# Mutating an antibody Fv against a STAS domain-containing protein

The target, a STAS domain-containing protein: MTINLPDSPSAPTVDPHWTMSHGDSAFYEIKFTQGTTLNRFLLDEIGSQYCRQNENDRIRVIVHLSGLVDVCPDVAAHLSKAPESTRLALFGNSHVDQVLSGFLMADLSTTKIAKYVTRFDDAIAFLKE

The starting Fv, with its heavy chain (HC) and light chain (LC) each numbered sequentially: VH: EVHLVESGGALVKPGGSLKLSCAASGFTFSNIEESWVRQTPDKRLEWVATIRDWVGLEYYPDSVKGQFTISRDNAKNTLYLQMSSLKSEDTAMYYCSIRERAPMAYWGQGTSVTVSS VL: DVLMTQTPLSLPVSLGDQASISCKSSQSLVFRGGINLLEWYLQKPGQSPKLLVYKASNRASGVPDRFSGSGSGTDFTLKISRVEAEDLGTYYCFQDNPPPFAFGGGTKLEIK

Predicted complex (target, then binder):
Amino acid sequence: MTINLPDSPSAPTVDPHWTMSHGDSAFYEIKFTQGTTLNRFLLDEIGSQYCRQNENDRIRVIVHLSGLVDVCPDVAAHLSKAPESTRLALFGNSHVDQVLSGFLMADLSTTKIAKYVTRFDDAIAFLKE
Amino acid sequence: EVHLVESGGALVKPGGSLKLSCAASGFTFSNIEESWVRQTPDKRLEWVATIRDWVGLEYYPDSVKGQFTISRDNAKNTLYLQMSSLKSEDTAMYYCSIRERAPMAYWGQGTSVTVSS
Amino acid sequence: DVLMTQTPLSLPVSLGDQASISCKSSQSLVFRGGINLLEWYLQKPGQSPKLLVYKASNRASGVPDRFSGSGSGTDFTLKISRVEAEDLGTYYCFQDNPPPFAFGGGTKLEIK
């Protein structure tokens, strides 16, 4: 049951850093392996899978921040370019999670499309807006 | 309705440069990938460049890496392919295409590039 | 790099026949979540390519149900249950993972 294929001999070994699932809610949920740093290349992997699996024209995702230890600066720059219809519920419950949400929402334009939430019901409410 | 129109194809000498354009309209979707694909005279299709809007990453095959550059101008809703150091094997019909969301792909009509002395 | 091998190169048919086109990849096209990132395109004479099938088996919007894609991993098939005149042209498979992306060499569907 291997989904990832190694590339050429020079390609790095790829460990799974994230999962995406469709739980009881109508929305995809993204979870990170403990110790993960979110960078532009990991964002590309996530976005590629989402675009290929999601048949809706709007991005509505619950992002579980537990597991992340850092967010690279270029990630916020890319999130600021997201369509205004996007909703990212940044779900967490620790001080680290709250800080990381701040890095993700560093651009003021991102506050329209992303919200830090500590309760699942609040995540669902934001995604339904 | 999404509508794509390529332009800028021409006859150029080997070693020359050319910039192709793809004007898009009816474009209301997010999460798009924008690509250039060429069709050589033997009718083979070859992917030559992709840009993924959500991360700004550009992808190229080794055959054109360092030679071609994909870019876009959001204000003009236009995709570009900058080509340099052109060779006879770059002679082809060049198409732009967009995958705005699965399962859809949109293609333009193509613009012809001929590299000949 | 993934090599895409498409057979046959030419497929002469009579209208109403069933047609079957094979596409084989040198590597598995299975992506995360078990998705096969294999697409089929039709290019009719004088036209641009048009998407028929994505994710190996999903028909694109507006594509008649006489087209069906199947297969997984490295072996894929496009079937046309009853060929119509509007189906004539060249069919290409395309792998959308991993980079670099690649088309098959094409299969020309033509009248006997």
């Amino acid at each position: 049951m291997t989904i990832n294929l190694p590339d050429s001999p020079s390609a790095p070994t790829v460990d799974p850093h994230w999962t995406m699932s469709h739980g009881d809610s109508a929305f995809y949920e993204i979870k990170f392996t403990q110790g993960t740093t979110l960078n532009r290349f990991l964002l590309d992997e996530i976005g590629s899978q989402y675009c290929r699996q999601n048949e809706n024209d709007r991005i509505r995702v619950i992002v579980h921040l537990s597991g992340l230890v850092d967010v690279c600066p270029d990630v916020a720059a890319h999130l600021s370019k997201a369509p205004e219809s996007t909703r990212l519920a940044l779900f967490g419950n620790s001080h680290v999670d709250q800080v990381l949400s701040g890095f993700l929402m560093a651009d003021l334009s991102t506050t329209k499309i992303a919200k830090y939430v500590t309760r699942f019901d609040d995540a669902i409410a934001f995604l339904k807006e | 309705e999404v509508h794509l129109v390529e332009s800028g194809g021409a006859l150029v000498k080997p070693g020359g440069s050319l910039k192709l354009s793809c004007a898009a309209s009816g474009f209301t979707f997010s999460n798009i990938e924008e690509s250039w694909v060429r069709q050589t005279p033997d009718k083979r299709l070859e992917w030559v460049a992709t840009i993924r809007d959500w991360v700004g990453l550009e992808y190229y095959p080794d055959s054109v890496k360092g030679q071609f550059t994909i870019s876009r101008d959001n204000a003009k809703n236009t995709l570009y392919l900058q080509m340099s150091s052109l060779k006879s094997e770059d002679t082809a019909m060049y198409y732009c295409s967009i995958r705005e969301r699965a399962p859809m792909a949109y293609w333009g009509q193509g613009t012809s590039v001929t590299v000949s002395s | 790099d993934v090599l895409m091998t498409q057979t046959p190169l030419s497929l002469p048919v009579s209208l109403g026949d069933q047609a079957s086109i094979s596409c084989k990849s040198s590597q598995s096209l299975v992506f995360r979540g078990g998705i096969n990132l294999l697409e089929w395109y039709l290019q009719k004479p004088g036209q641009s390519p048009k998407l028929l099938v994505y994710k190996a088996s999903n028909r694109a919007s507006g594509v008649p149900d006489r087209f069906s894609g199947s297969g997984s991993g490295t072996d894929f098939t496009l079937k046309i249950s009853r060929v119509e005149a509007e189906d004539l042209g060249t069919y290409y498979c395309f792998q959308d993972n991993p980079p670099p992306f690649a088309f098959g060499g094409g299969t020309k569907l033509e009248i006997k």

Every structure and binding change here came from a structure prediction model, not from measurement.

## The HC CDR-H2 and LC CDR-L1 loops

The first variant combined HC W54->N, LC Q27->L and LC I35->T, and was predicted to destabilize the complex sharply. In the starting design, our baseline, HC W54 lay against target G47 and C51, LC I35 met target Q53, and LC Q27 had no lasting contact. The variant could not be placed reliably on the target. Glycine leaves room on a helix for a broad ring, which asparagine may fill poorly.

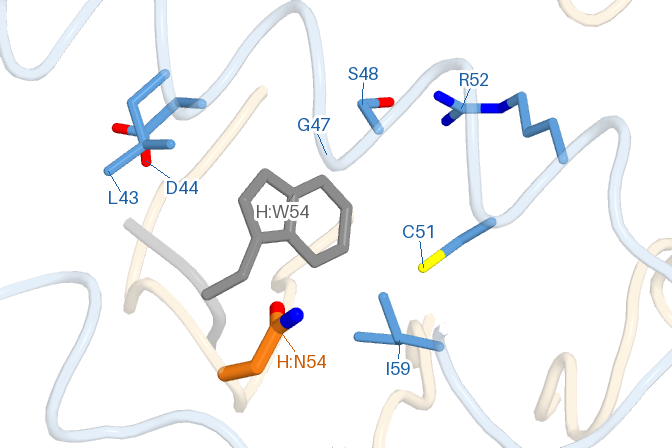
HC W54->N near target G47 and C51, with the old side chain gray, the new one orange and target residues blue. Here and below, any dashes link polar atoms that lie close in one sampled model; a bond that most other predictions lack is treated as absent in the text.

HC N31->D, HC R52->L and HC Y59->R together were also predicted to be strongly destabilizing. HC N31 had touched target I59, while target D44 had received a salt bridge from HC R52 and a hydrogen bond from HC Y59. No dependable binding mode emerged. Changing both partners of D44, or putting a charge beside nonpolar I59, could have been responsible.

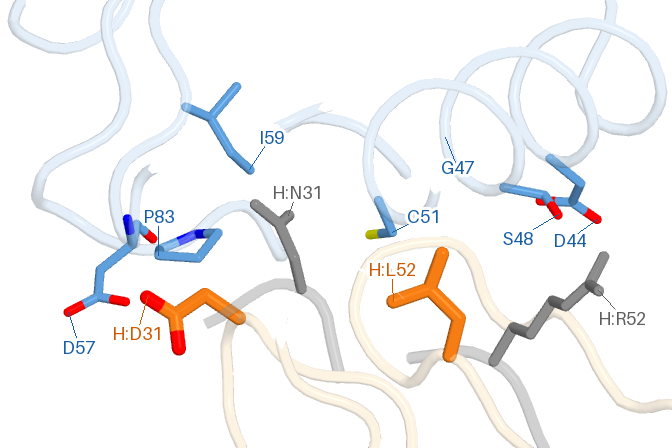
HC N31->D and HC R52->L near target D44, S48 and I59.

With HC R52->T, LC R32->S and LC K55->W, the predicted stability of the complex again fell steeply. These mutations removed the salt bridges from HC R52 to target D44 and from LC R32 to target E45, along with LC K55's hydrogen bond to the target R52 backbone. Losing so much positive charge at once may have mattered, but the variant's position was too uncertain to tell.

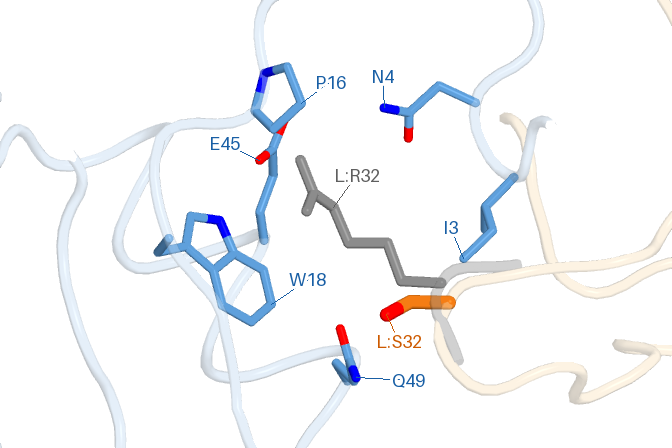
LC R32->S near target W18, E45 and Q49, with the variant laid onto the baseline's pose.

HC F29->Y, LC Q27->Y and LC R32->K were predicted to leave stability about unchanged. The Fv shifted, and the tyrosines found new contacts, HC Y29 with target D57 and LC Y27 with target A11. LC K32 kept arginine's hydrogen bond to the target W18 backbone but lost E45 and Q49. Gains and losses may have cancelled, and the baseline stayed.

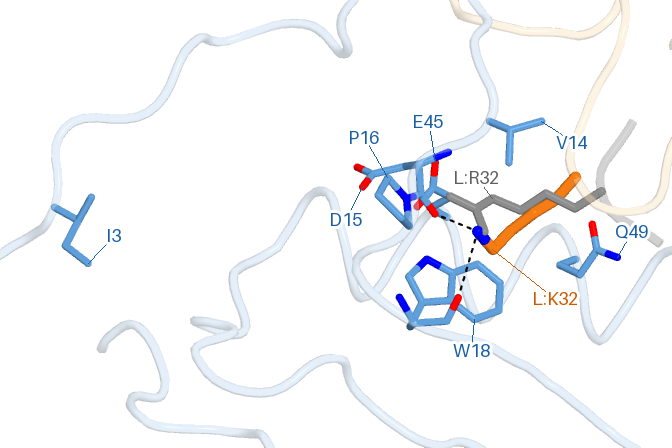
LC R32->K near target W18, E45 and Q49.

Combining HC W54->N with LC G34->Q and LC N58->Q was predicted to destabilize the complex severely, and gave no trustworthy placement. In the baseline, LC G34 had no stable contact and LC N58 only grazed target E55. Both variants lacking the HC tryptophan had now fared badly, suggesting that its cover over target G47 and C51 mattered, although it was never changed alone.

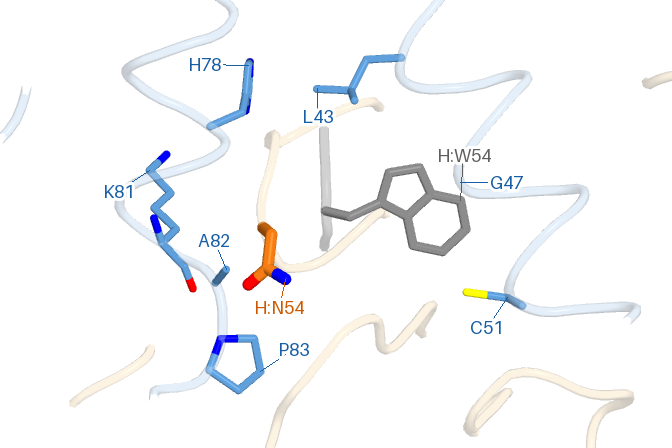
HC W54->N near target G47 and C51, with the variant laid onto the baseline's pose.

## Around target D44, R52 and D57

HC V55->T, HC P103->R and LC D96->N were predicted to stabilize the complex greatly. Threonine is shaped like valine but carries a hydroxyl: HC T55 kept the contacts with target L43 and D44 and added hydrogen bonds to D44 and R40. HC R103 formed a salt bridge with target E55, which proline had not engaged. LC N96 traded a salt bridge to target R52 for a hydrogen bond involving backbone.

The Fv also shifted, letting HC W54 hydrogen-bond to the target backbone at L43 and D44. No mutation can take sole credit, and all three entered the baseline.

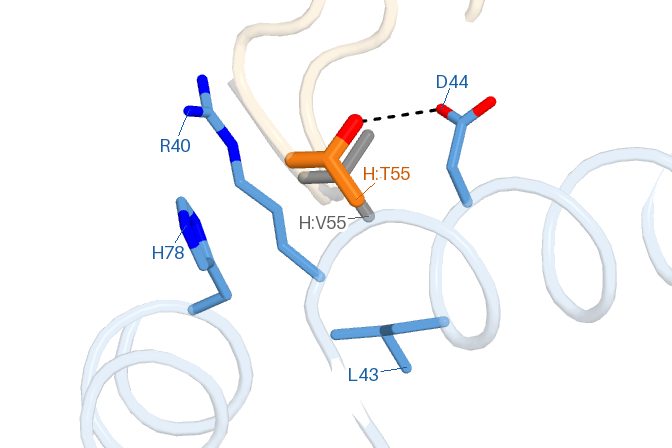
HC V55->T near target R40, L43, D44 and H78.

Next came HC N31->F, HC E100->K and LC G33->N, which were predicted to stabilize the complex. Asparagine at HC 31 had met only target I59, whereas the ring also reached K81, A82 and P83, a largely nonpolar surface. The charge reversal at HC 100 turned a faint contact with target C51 into a salt bridge with D57, and LC N33 gained a hydrogen bond to the target M20 backbone. Any of these could have helped, and the variant became the baseline.

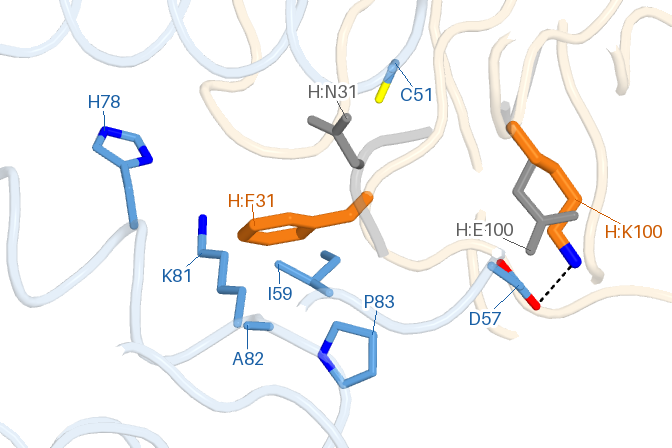
HC N31->F and HC E100->K near target D57, I59, K81, A82 and P83.

A large predicted destabilization followed HC R52->G, LC L37->Y and LC N58->F. Glycine removed the salt bridge to target D44 and may have loosened the loop. The rings added bulk where LC L37 had rested against target R52 and LC N58 had brushed E55. Without a reliable structure, the cause remained open.

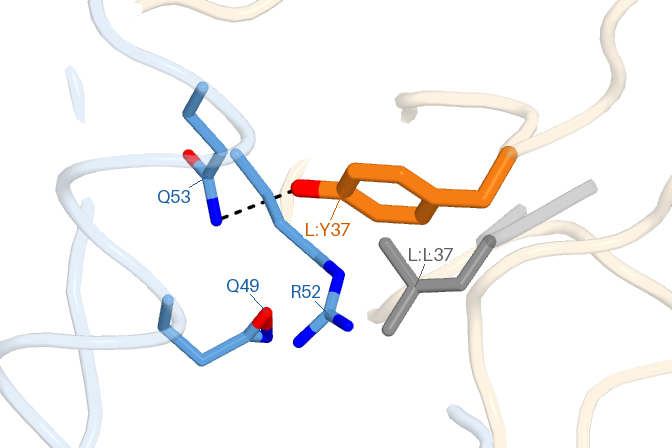
LC L37->Y near target Q49, R52 and Q53.

HC R52->T, LC N96->L and LC N97->L made little difference to the predicted stability, so the baseline was kept. HC T52 replaced the salt bridge to target D44 with a hydrogen bond and removed a positive charge near target R52. LC L96 retained the backbone-mediated bond to that arginine. LC L97 lost its bond to target S48, but HC E33 picked one up. Arginine at HC 52 was evidently dispensable in this setting, perhaps because threonine still gave D44 a polar partner.

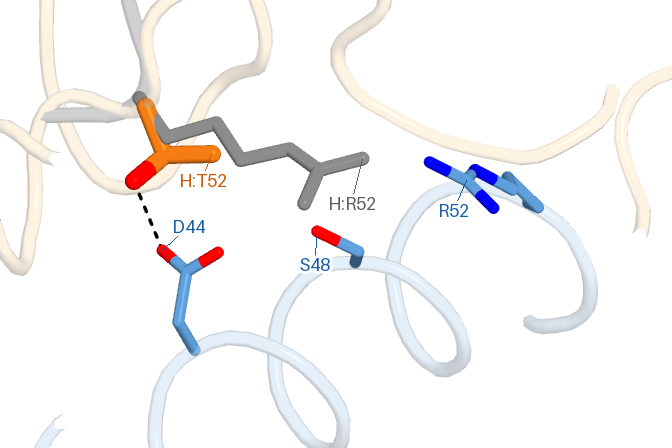
HC R52->T near target D44, S48 and R52.

The variant carrying HC R101->N, HC M104->S and LC R32->S was predicted to stabilize the complex. HC N101 kept a hydrogen bond to the target N56 backbone but gave up arginine's wider contacts, including a salt bridge to D57. HC S104 lost faint contacts with target E55 and D57, and LC S32 let go of W18, Q49 and E45.

Those losses do not explain a gain. Shorter side chains may have let the Fv settle differently, since HC F31 now reached target Y50 and C51, and HC R52 bonded to S48. All three mutations were carried forward.

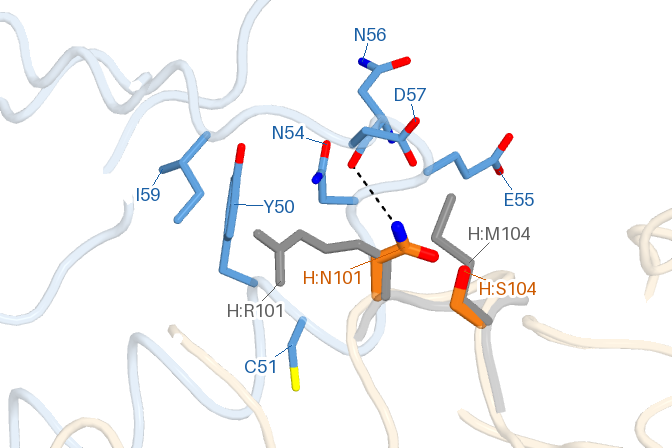
HC R101->N and HC M104->S near target E55, N56, D57 and I59.

## The target's R40 and E55 flanks

HC L57->R, HC R103->D and LC P99->N were predicted to destabilize the complex. HC R57 made salt bridges to target D7 and D44 but lost leucine's contact with R40. HC D103 no longer touched target E55, plausibly because the acids repelled each other, and LC K55 also lost some contact there. LC 99 stayed clear of the target throughout. New salt bridges were not enough to keep this variant.

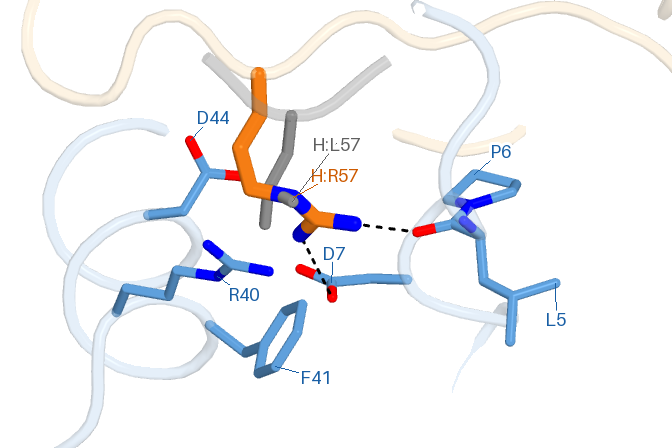
HC L57->R near target D7, R40, F41 and D44.

For HC N101->I, LC I35->S and LC K55->Y, the prediction was a much less stable complex. HC I101 touched target N54 and I59, but its side chain could not hydrogen-bond to the N56 backbone. LC S35 lost target Q53. LC Y55 bonded to the target backbone at R52 instead of Q53 and gave up the salt bridge to E55. This polar loop probably needed partners that nonpolar bulk could not replace.

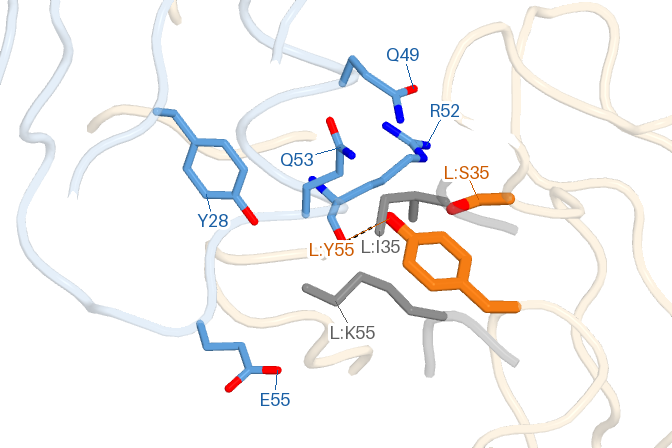
LC K55->Y and LC I35->S near target R52, Q53 and E55.

HC D53->L, HC T55->I and LC N96->S lowered the predicted stability of the complex. HC I55 still met target R40, L43 and D44 and reached H78, but threonine's hydrogen bonds were gone, as was HC W54's bond to the D44 backbone. HC 53 lost only a glancing contact with target K81, and LC S96 held target R52 as before. The missing hydroxyl was therefore the likeliest cause.

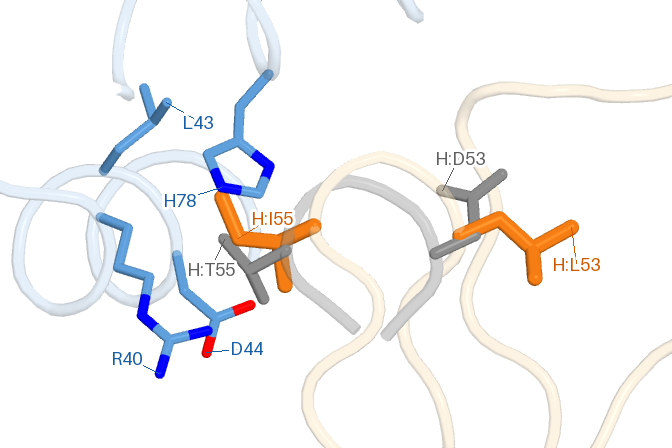
HC T55->I and HC D53->L near target R40, L43, D44 and H78.

Grouping HC S30->L, HC T55->I and HC L57->Y was likewise predicted to be destabilizing. HC L30 stayed against target P83 but lost serine's hydrogen bond to the K81 backbone. HC Y57 kept leucine's contacts and added a bond to target R40. Isoleucine at HC 55 again came with the loss of both its own and HC W54's bonds to target D44, strengthening the case for threonine.

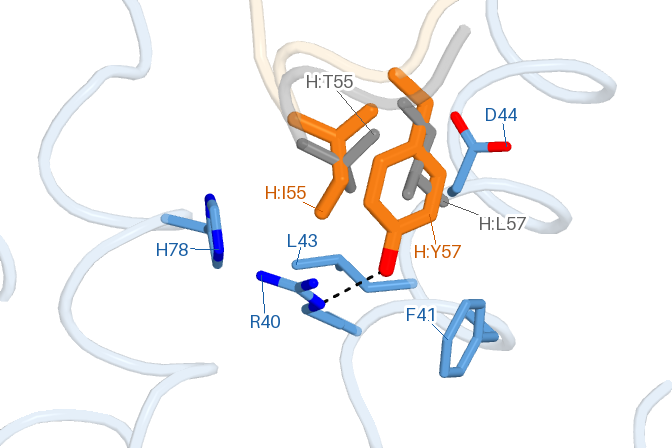
HC L57->Y and HC T55->I near target R40, F41, D44 and H78.

## The target's strand and helix surfaces

Predicted stability hardly moved with HC D53->N, LC S32->N and LC Y54->R. HC 53 still only skimmed target K81. LC N32 drew closer to target T19 and bonded to the W18 backbone, while framework position LC 54 swapped a hydrogen bond to target E55 for a salt bridge. These sites seemed tolerant of polar alternatives, and the baseline stood.

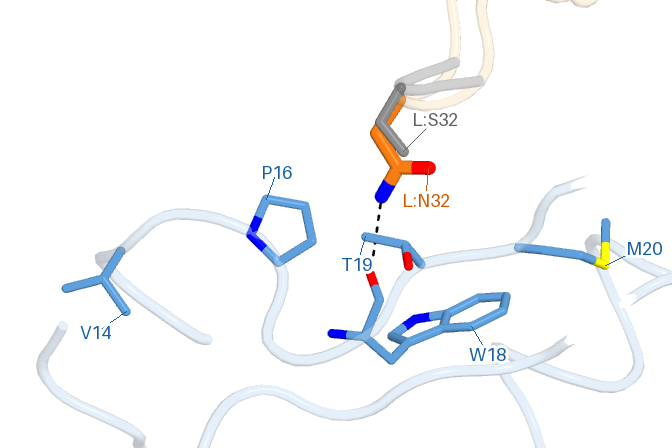
LC S32->N near target W18, T19 and M20.

HC F31->Y, HC R99->D and LC P100->E were predicted to destabilize the complex heavily. HC Y31 kept target I59 and P83 and touched A82, but left G47, Y50 and C51. HC D99 also lost C51, and LC E100, like the proline, made no contact. The Fv shifted, and HC A102 lost its backbone bond to target C51. The added hydroxyl may have fitted poorly, or the added acids may have disturbed the loops.

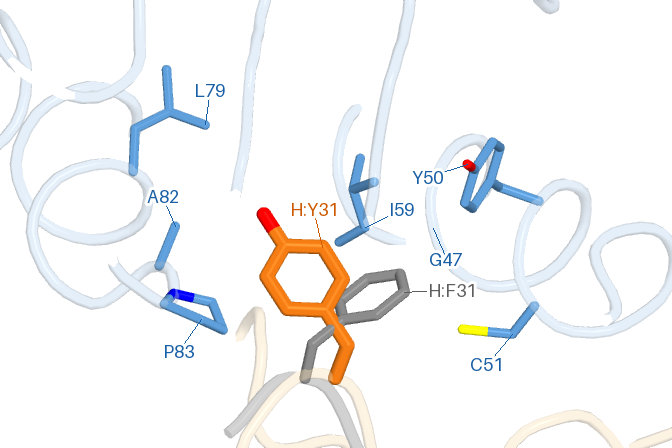
HC F31->Y near target G47, Y50, C51, I59 and P83.

HC G56->Q, HC L57->V and LC L37->Y gave a complex predicted to be less stable. HC Q56 turned a slight touch on target R40 into a backbone-mediated hydrogen bond, and LC Y37 firmed up weak contacts by bonding to target Q49 and Q53. However, the shorter HC V57 lost target R40 and F41, touching I3 and D44, and LC N33 lost its bond to target M20. The losses apparently outweighed the new bonds.

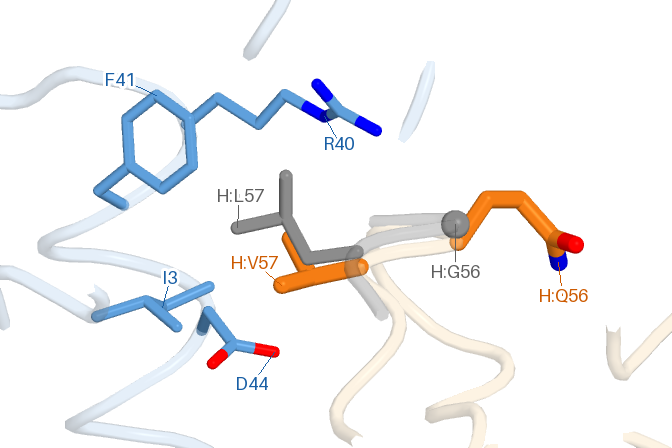
HC L57->V and HC G56->Q near target I3, R40, F41 and D44.

## The whole interface

The best design carried HC N31->F, V55->T, E100->K, R101->N, P103->R and M104->S, with LC R32->S, G33->N and D96->N. Its interface was modelled with confidence, and it was predicted to form a far more stable complex than the starting Fv.

Its sequence: VH: EVHLVESGGALVKPGGSLKLSCAASGFTFSFIEESWVRQTPDKRLEWVATIRDWTGLEYYPDSVKGQFTISRDNAKNTLYLQMSSLKSEDTAMYYCSIRKNARSAYWGQGTSVTVSS VL: DVLMTQTPLSLPVSLGDQASISCKSSQSLVFSNGINLLEWYLQKPGQSPKLLVYKASNRASGVPDRFSGSGSGTDFTLKISRVEAEDLGTYYCFQNNPPPFAFGGGTKLEIK

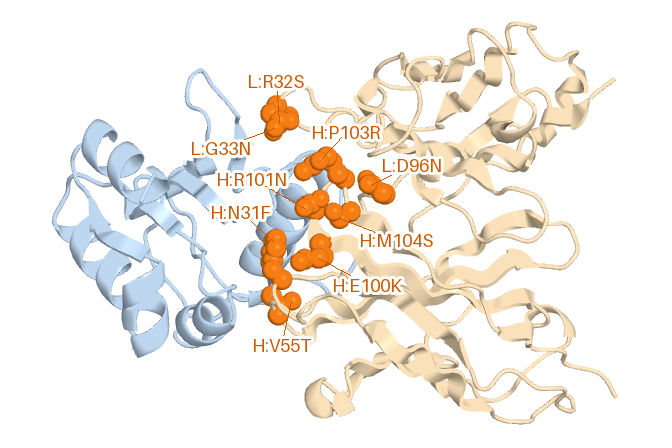
The final complex, with the target pale blue, the binder pale orange and side chains that differ from the start as orange spheres.

Mutations always came in groups, so preferences at single positions are inferences. Along the target helix from R40 to Q53, the predictions favored nonpolar cover paired with hydrogen bonds: tryptophan at HC 54 over G47, leucine at HC 57 against R40 and F41, and phenylalanine at HC 31 among Y50, C51, I59 and P83. Target D44 was best served by polar partners, with threonine at HC 55, tyrosine at HC 59 and either arginine or threonine at HC 52.

Around target E55, the predictions favored positive side chains at LC 55 and HC 103. Small polar residues suited the exposed target backbone, with HC N101 at N56, HC S30 at K81 and LC N33 at M20. Target R52, already paired with HC E33, did not need an acid at LC 96.

The predictions argued against shrinking HC W54, losing the hydroxyl at HC 55, putting acids at HC 99 or 103, and replacing LC K55 with an aromatic ring. Above all, they discouraged adding salt bridges or bulk at the expense of existing backbone hydrogen bonds and close nonpolar fit.